The starting design was a nanobody (VHH) of 123 residues, paired with a bacterial DUF2442 domain-containing protein as its target. It had no well-defined position on that target, so no starting contacts could be assigned.

Target sequence: MYLAVKEVKPLRDYQLELTFENGEKRIFDMKPYLDKGIYKELKDENKFKTVRISFDSIEWCNQADIDPEFLYKKSVECVLQ

Starting binder sequence: DVQLVESGGGLVQPGGSLRLSCAASGFTFSDKYMSWFRQAPGKEREFIGAISVYFDYTYYADSEKGRFTISRDNSKNTLYLQMNSLRPEDTAVYYCAAASGWRVYTEEDLDYWGQGTLVTVSS

The predicted pose of the binder on its target:
């Protein structure tokens, strides 16, 4: 079972702010994946910034995507602004 | 040109174990989500589990909790399914499948399918 991603916002240092359907905001760090396959292209900040909601998750302009369960489990809670 | 070829099926007694393999060719293996499904006689094909494209993150159907383990070896272009504590109701044709996107839970979202390998668990 997964929580759908409702919003995504690219941040500095290859981080993503994610809002899940339960209202949680979490930070996902993309850096660990940037040396792998299709994700290597996302080192280009212009491409990284193309991230958008696609179905219940996220997708970049080069059609790279990530599973919403993985995003939730590997993200950290956006703590106390 | 895309091929997925399952192997390792056979006859096994209840409580036994089997390791299935899925050899892949015709695409960049490390860039695909890979999954296992099975189809028992007279039933719909059902999801067993999947492994992500990113680094061996695995998902499982709740019904398979704790008995099955999915892994992949990108250097050999091979997906694996380790099945333990097999029961007669595990008798089915087992399929591997691949997709370019994360939606791997239903057969309609998979792009490529293997031919299947039969597992028979005799009581």
């Amino acid at each position: 079972m997964y929580l759908a991603v409702k919003e995504v916002k690219p941040l500095r240092d290859y981080q993503l702010e994610l809002t899940f359907e339960n209202g949680e905001k979490r930070i996902f760090d993309m850096k660990p994946y940037l040396d792998k396959g299709i994700y290597k292209e996302l080192k280009d900040e212009n491409k990284f910034k193309t991230v958008r909601i696609s179905f219940d998750s996220i997708e970049w302009c080069n059609q790279a995507d990530i599973d919403p369960e993985f995003l939730y489990k590997k993200s950290v809670e956006c703590v106390l602004q | 040109d895309v091929q997925l070829v399952e192997s390792g099926g056979g006859l096994v007694q209840p409580g036994g174990s089997l390791r299935l393999s899925c050899a892949a060719s015709g695409f960049t293996f490390s860039d695909k989500y890979m999954s296992w499904f099975r189809q028992a006689p007279g039933k719909e094909r059902e999801f067993i589990g999947a492994i992500s494209v990113y680094f061996d993150y695995t998902y499982y159907a709740d019904s398979e909790k704790g008995r099955f383990t999915i892994s992949r070896d990108n250097s050999k272009n091979t997906l694996y399914l380790q099945m333990n504590s097999l029961r007669p109701e595990d008798t089915a044709v087992y399929y591997c499948a691949a997709a370019s996107g994360w939606r791997v839970y239903t057969e309609e979202d998979l792009d490529y399918w293997g031919q299947g390998t039969l597992v028979t668990v005799s009581s």

All complexes here were modelled, and the outcomes drawn from them are predictions, not measurements. Residues are numbered sequentially along each chain, without an antibody numbering scheme. Every change was made in the binder, and each round was compared with the working design, meaning the best one up to that point.

## Round 1: Y54L, F55L, Y105R

Y54L and F55L in CDR2, with Y105R in CDR3, were predicted to be harmful. They traded aromatic rings for smaller aliphatic side chains in one loop and a positive charge in the other. Neither version could be placed reliably on the target, so contacts could not explain the result.

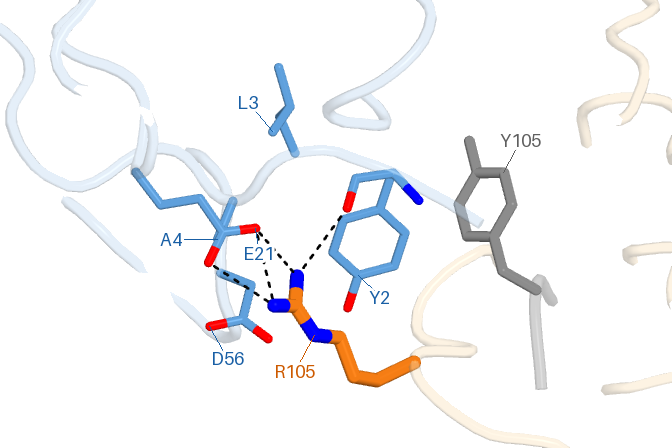
Y105R near target Y2, E21 and D56, with the earlier binder overlaid on the new pose, the old side chain in gray, the new one in orange and target residues in blue. These views use one predicted model apiece and draw its polar contacts as dashes; only those that persist from model to model count as bonds in the text.

## Round 2: R103I

R103I in CDR3 was expected to hurt. It replaced a long, positively charged side chain with a branched hydrophobic one. The binder's position remained uncertain, leaving the role of the arginine unclear.

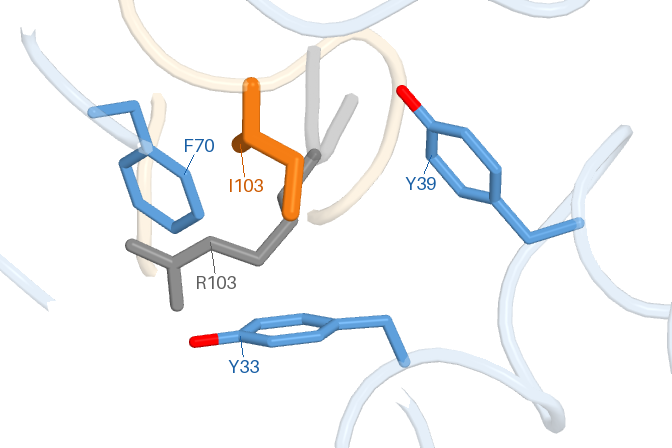
R103I with target Y33, Y39 and F70, the earlier binder overlaid on the new pose.

## Round 3: G101K

G101K in CDR3 was predicted to be harmless, with no clear benefit either. Lysine added a flexible, positive side chain where there had been none, but the binder still lacked a settled position. The change was not kept.

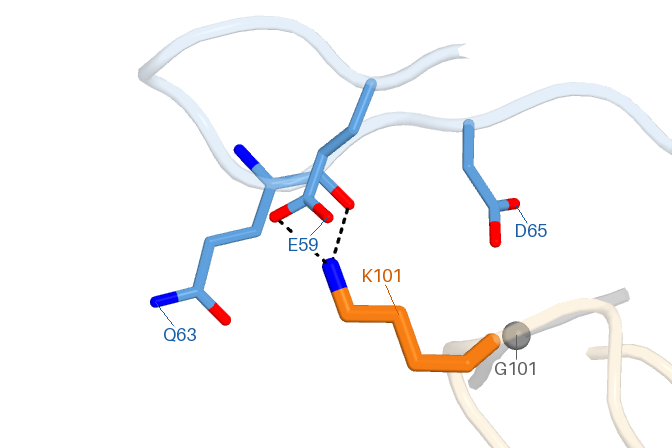
G101K with target E59, Q63 and D65.

## Round 4: V53M, R103F, Y105L

The combination of V53M in CDR2 with R103F and Y105L in CDR3 was predicted to destabilize the complex. All the new side chains were hydrophobic, and no dependable interface emerged to account for their effect. The starting sequence remained the working design.

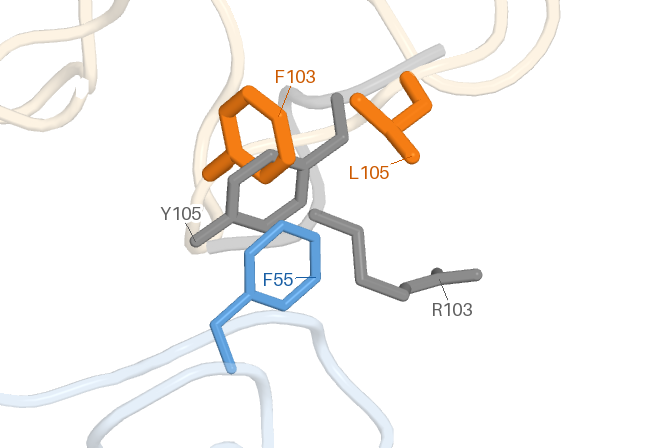
R103F and Y105L with target F55, the earlier binder overlaid on the new pose.

## Round 5: F55L, G101R, Y105R

F55L in CDR2, with G101R and Y105R in CDR3, was predicted to stabilize the complex, and this variant became the working design. The binder now took up a defined position. Its L55 lay against the aromatic target residues Y33, Y39 and F70, while R101 formed salt bridges with target E59 and D65, and R105 with target E69.

Matching arginines to this acidic surface probably helped anchor the binder. F55L and Y105R had also appeared in round 1, which suggested that adding R101, retaining binder Y54, or both made the difference.

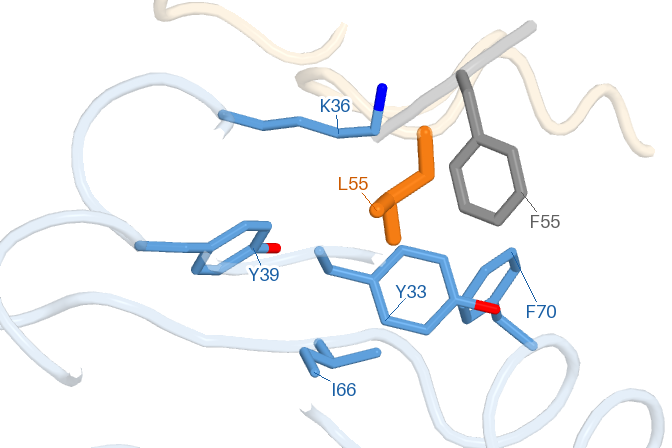
F55L with target Y33, K36, Y39, I66 and F70.

## Round 6: W102I

W102I in CDR3 was expected to hurt badly. The tryptophan had rested against target Y2, S57, D65, D67 and P68. It had also hydrogen-bonded to the backbone of target F55, while its own backbone bonded to target D65. With isoleucine, the binder lost its defined position. Since this was the only change, the broad indole ring, with its ability to donate a hydrogen bond, appeared central to the interface.

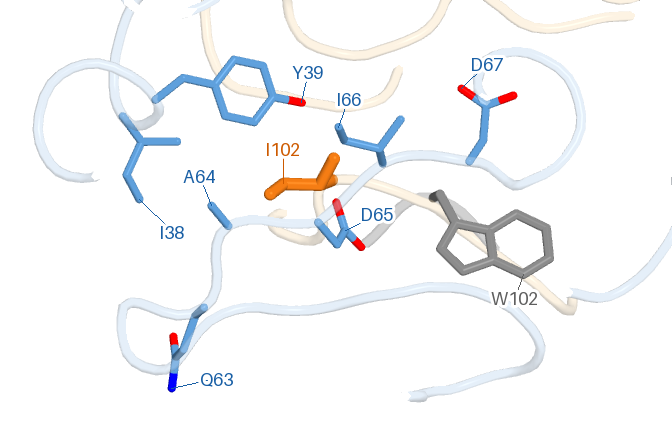
W102I overlaid on the earlier pose, with target residues including Y39, D65, I66 and D67.

## Round 7: L55K, Y57P, W102Y

Together, L55K and Y57P in CDR2 and W102Y in CDR3 were predicted to be harmful. Binder Y57 had hydrogen-bonded to target E69 and lain along E69, F70 and K73, whereas the variant had no reliable placement. Lysine brought charge to the aromatic patch that L55 had covered, proline removed a ring and constrained the backbone, and tyrosine offered less surface than W102. Any of these could have contributed.

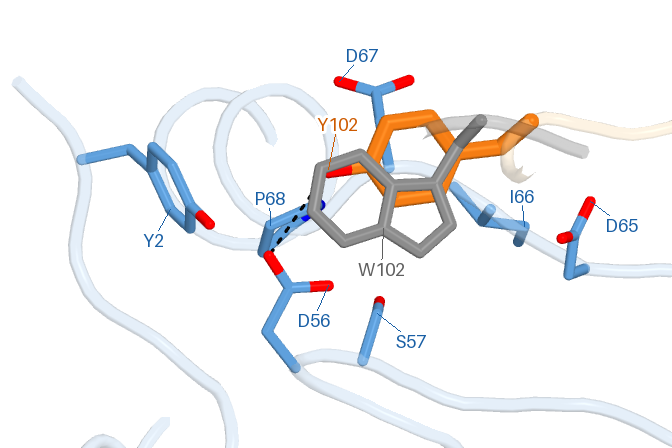
W102Y with target Y2, D56, S57 and D65 through P68.

## Round 8: Y57R, Y59R, R101N

Y57R and Y59R in CDR2, combined with R101N in CDR3, were predicted to destabilize the complex severely. Both binder tyrosines had touched the target helix around E69, and R101 had paired with target E59 and D65. No clear binding arrangement survived. The variant was more positive overall, which suggested that extra charge could not make up for losing well-placed rings and salt bridges.

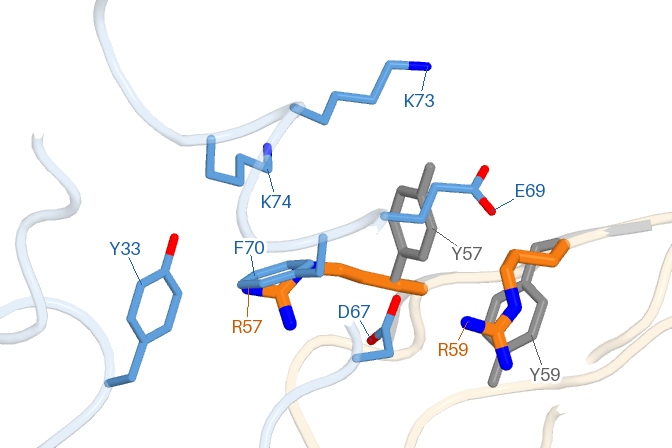
Y57R and Y59R overlaid on the earlier pose, with target residues including D67, E69, F70 and K73.

## Round 9: E107P

E107P in CDR3 was expected to help greatly and was carried forward. Neither glutamate nor proline made lasting contact with the target. Elsewhere in the loop, however, R101 gained contact with target Q63 and a hydrogen bond to its backbone, and W102 gained contact with target D56.

The effect therefore seemed indirect. Proline may have stiffened CDR3 in a useful shape, and removing a negative charge may have eased the approach to an acidic surface.

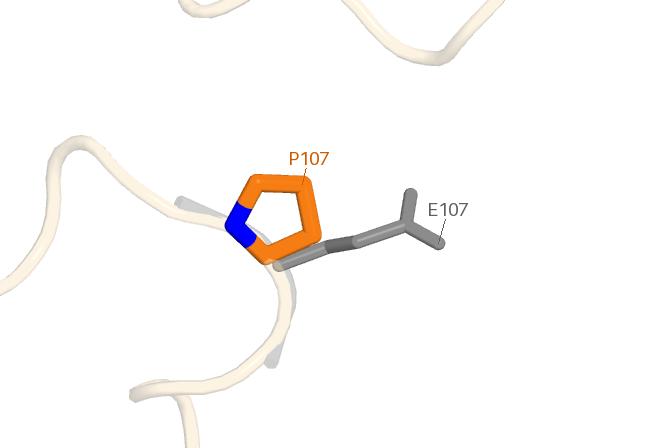
E107P, with no target residue near enough to be drawn.

## Round 10: Y33R, V53R, L55F

Y33R in CDR1, with V53R and L55F in CDR2, was predicted to be helpful, and all three entered the working design. Binder Y33 had hydrogen-bonded to target D65; R33 formed a salt bridge with that residue and a hydrogen bond to its backbone. Binder V53 had only grazed target Y39, whereas R53 also paired with D65. The restored binder F55 kept leucine's contacts with target Y33, Y39 and F70 and reached K36 as well.

Nearby, binder Y54 shifted its packing from target I38 to K36, Y57 lost a hydrogen bond to target K73, and R101 stopped packing against target Q63. Better charge pairing and a broader ring plausibly outweighed these losses, though the changes were not tested separately.

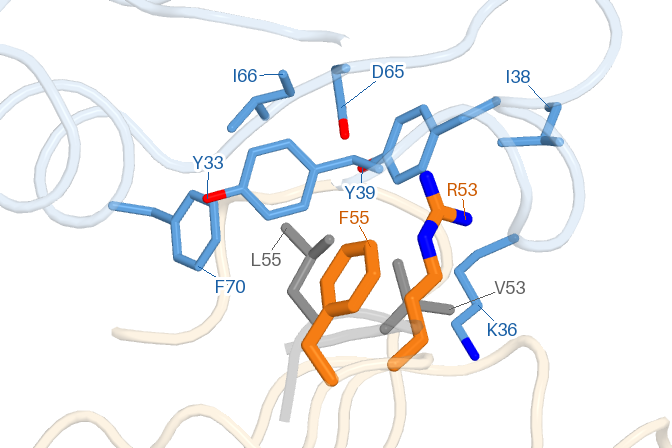
L55F and V53R with target residues including Y33, K36, Y39, D65 and F70.

## Round 11: R53W, Y54I, R101G

R53W and Y54I in CDR2, plus R101G in CDR3, were predicted to be very harmful. Binder W53 made no consistent contact in place of the salt bridge to target D65. G101 gave up the links to target E59 and Q63 and merely brushed D65. I54 still touched target K36 and Y39, but lacked tyrosine's contact with G37 and its hydrogen bond to the I38 backbone. New packing elsewhere, including binder D31 against target I38, apparently did not repay the lost polar interactions.

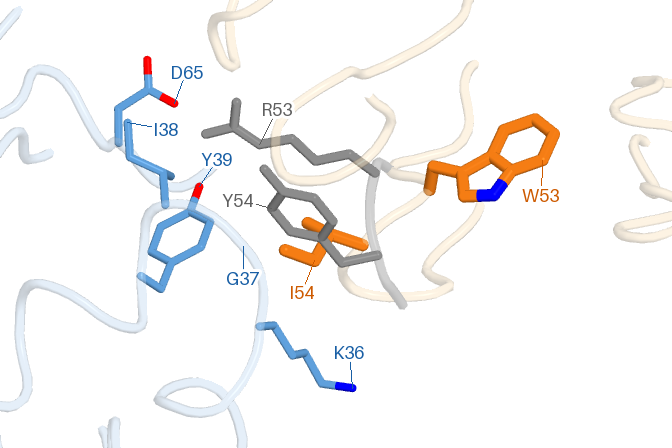
Y54I and R53W with target K36 through Y39 and D65.

## Round 12: R33E, R101E, R105F

R33E in CDR1, with R101E and R105F in CDR3, was expected to hurt a great deal. Binder R33 had paired with target D65 and R101 with target E59, while R105 had bridged target D67 and E69 and leaned on Y2. The variant could no longer be positioned with confidence. Repulsion between the new glutamates and the acidic surface was a likely cause, alongside the loss of charge at binder position 105.

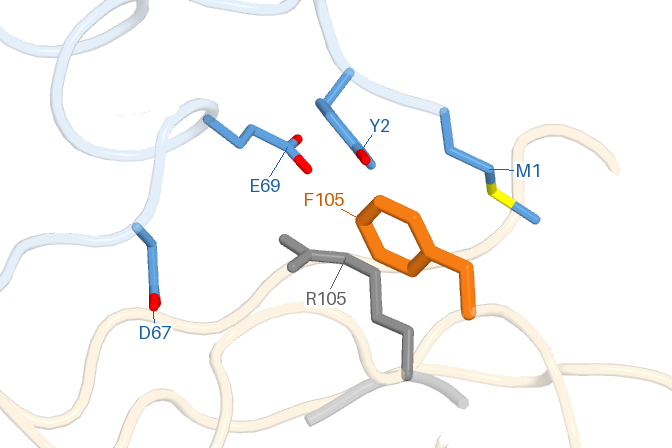
R105F with target M1, Y2, D67 and E69.

## Round 13: R103F

On its own, R103F in CDR3 was predicted to destabilize the complex strongly. Both side chains lay against target F55. Elsewhere, binder Y57, W102 and R105 lost contact with target K74, I66 and Y2, respectively, while new interactions included a salt bridge from binder R33 to target D67.

This mixed picture did not explain so large a penalty. As in round 2, a hydrophobic residue was a poor substitute, perhaps because R103 contributed through its charge or the shape of the loop.

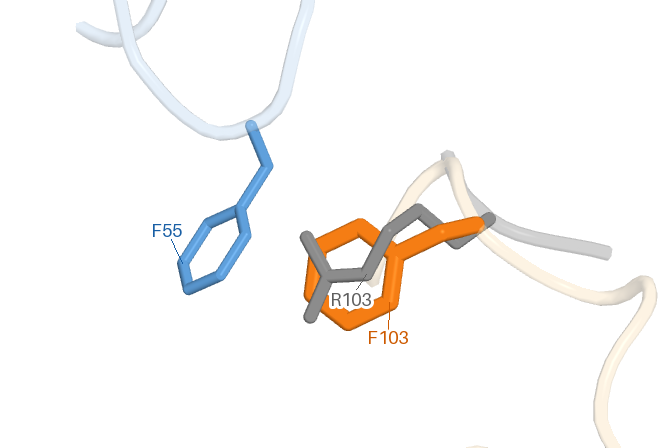
R103F beside target F55.

## Round 14: R53A, R101G, R105Y

R53A in CDR2, with R101G and R105Y in CDR3, was predicted to be highly harmful. Binder A53 lost the salt bridge to target D65, and G101 lost the links to target E59 and Q63. Y105 preserved the contact with target Y2 but not the pairing with D67 and E69. Although binder R33 picked up a salt bridge to target D67, the result suggested that removing these positive charges was costly even without reversing them.

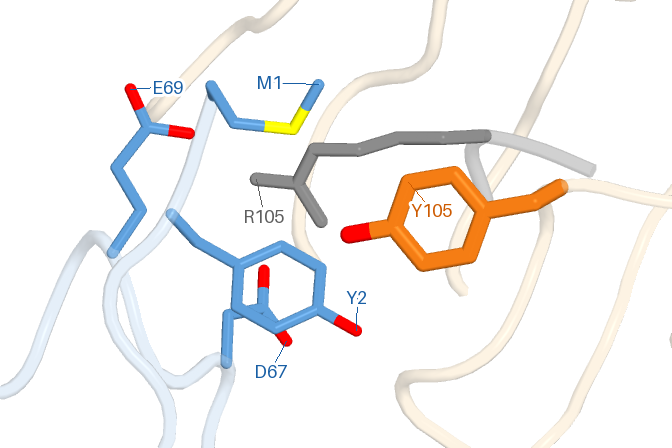
R105Y with target M1, Y2, D67 and E69.

## Round 15: R101K

R101K in CDR3 was expected to hurt. Lysine retained the salt bridge to target E59 and the hydrogen bond to the Q63 backbone, and added a salt bridge to D65. Binder Y57 also gained contact with target K73, so the contacts did not account for the decline. Arginine's broader charged group may suit this site better, which would fit lysine's lack of benefit in round 3.

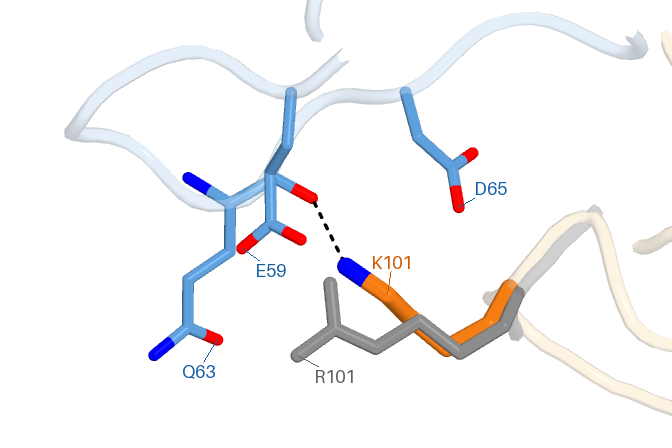
R101K with target E59, Q63 and D65.

## Round 16: R33H, F55N, Y59L

Combining R33H in CDR1 with F55N and Y59L in CDR2 was predicted to destabilize the complex greatly. The binder's placement became uncertain. Histidine, shorter and mostly neutral, was probably a weak partner for target D65, and polar asparagine a poor match for the rings of target Y33, Y39 and F70. Leucine replaced a tyrosine that had rested on target D67 and E69. The individual costs could not be separated.

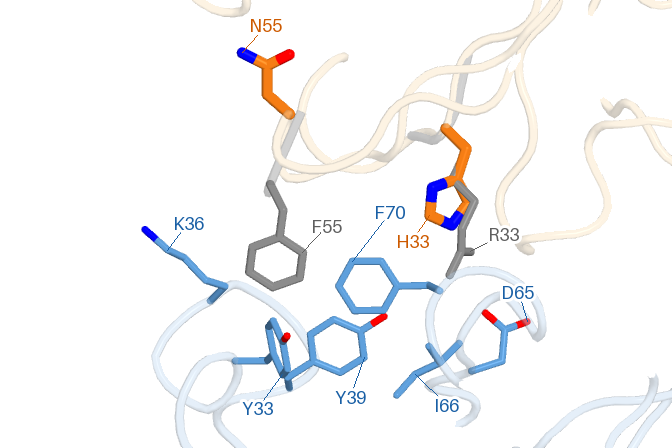
F55N and R33H overlaid on the earlier pose, with target residues including Y33, Y39, D65 and F70.

## Round 17: Y59F

Y59F in CDR2 was predicted to be harmful. Without its hydroxyl, the ring still touched target E69 but no longer D67. Binder R105 also lost its salt bridge to target D67, which paired with binder R33 instead, and binder W102 and Y57 lost contact with target I66 and K74, respectively. The hydroxyl may have helped organize this polar region, although it had shown no hydrogen bond to the target in the working design.

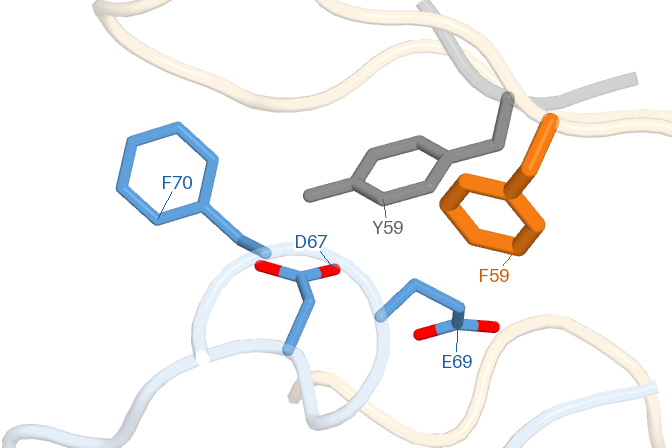
Y59F with target D67, E69 and F70.

## Round 18: Y54R, Y57V, R103K

Y54R and Y57V in CDR2, with R103K in CDR3, were expected to hurt severely. Binder Y54 had fitted along target K36 through Y39, Y57 against target F70 and K74, and R103 against target F55. The variant found no dependable position. Arginine may have been unwelcome beside target K36, and valine too short to replace a ring, but a cost from R103K could not be excluded.

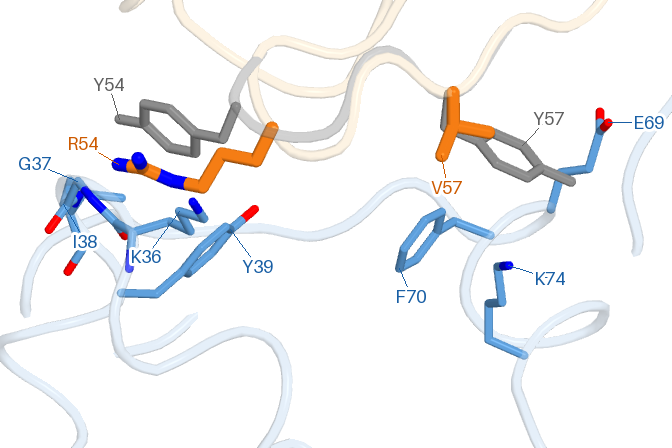
Y54R and Y57V overlaid on the earlier pose, with target K36 through Y39, E69, F70 and K74.

## Round 19: R101K, R103Y, R105K

The CDR3 changes R101K, R103Y and R105K were predicted to be very harmful. Binder Y103 still met target F55, but K101 only skimmed target D65 and K105 made no sustained contact. The salt bridges from both positions disappeared, and binder W102 lost contact with target D56 and I66. In this combination, keeping the charge at positions 101 and 105 did not preserve what the arginines had done.

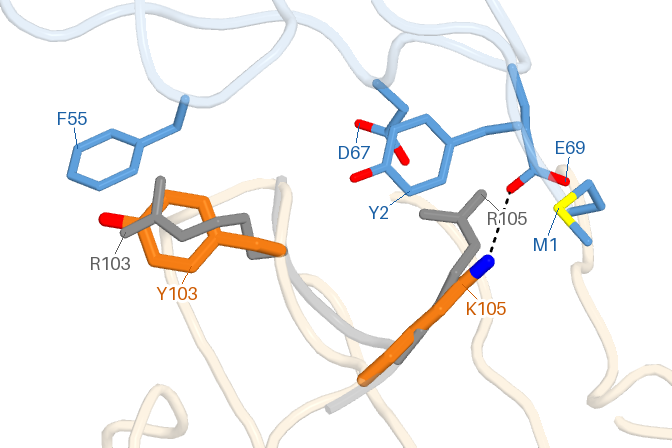
R105K and R103Y with target M1, Y2, F55, D67 and E69.

## The resulting design

The best design overall was the working design from round 10, which was predicted to form a far more stable complex than the start, with a confidently modelled interface. It carried Y33R, V53R, G101R, Y105R and E107P, with binder position 55 back at its original phenylalanine.

Final binder sequence: DVQLVESGGGLVQPGGSLRLSCAASGFTFSDKRMSWFRQAPGKEREFIGAISRYFDYTYYADSEKGRFTISRDNSKNTLYLQMNSLRPEDTAVYYCAAASRWRVRTPEDLDYWGQGTLVTVSS

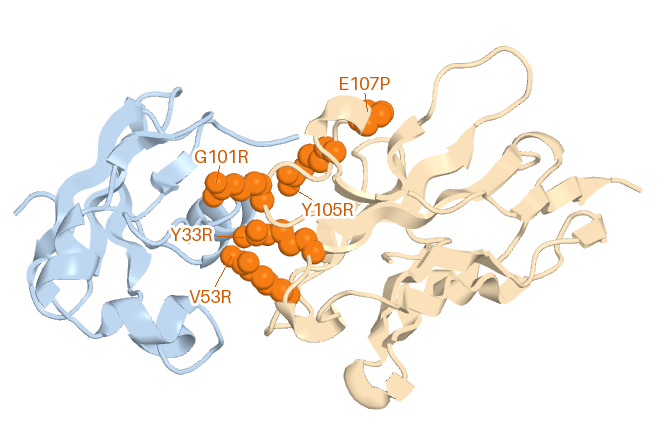
The whole final complex, with the target in pale blue, the binder in pale orange and side chains that differ from the start as orange spheres.

## What this target wants from a binder

The predictions favored arginines facing the target's acidic residues: binder R33 and R53 at target D65, R101 at target E59, and R105 at target D67 and E69. They also favored tryptophan at binder position 102, spread across target Y2, D56, S57 and D65 through P68. Arginine was preferred at binder position 103, beside target F55, and proline over glutamate at 107, away from direct contact.

In CDR2, the favored design presented aromatic rings, with Y54 along target K36 through Y39, F55 on target Y33, Y39 and F70, Y57 against target F70 and K74, and Y59 over target D67 and E69. Binder D62 in the framework added a hydrogen bond to the backbone of target M1, but was never varied.

Single changes gave the clearest evidence on what to avoid in the binder: isoleucine at 102, hydrophobic residues at 103, lysine in place of R101, and loss of the Y59 hydroxyl. From the combined changes, the predictions also disfavored removing or reversing the positive charges that faced the acidic surface, and stripping the rings from CDR2.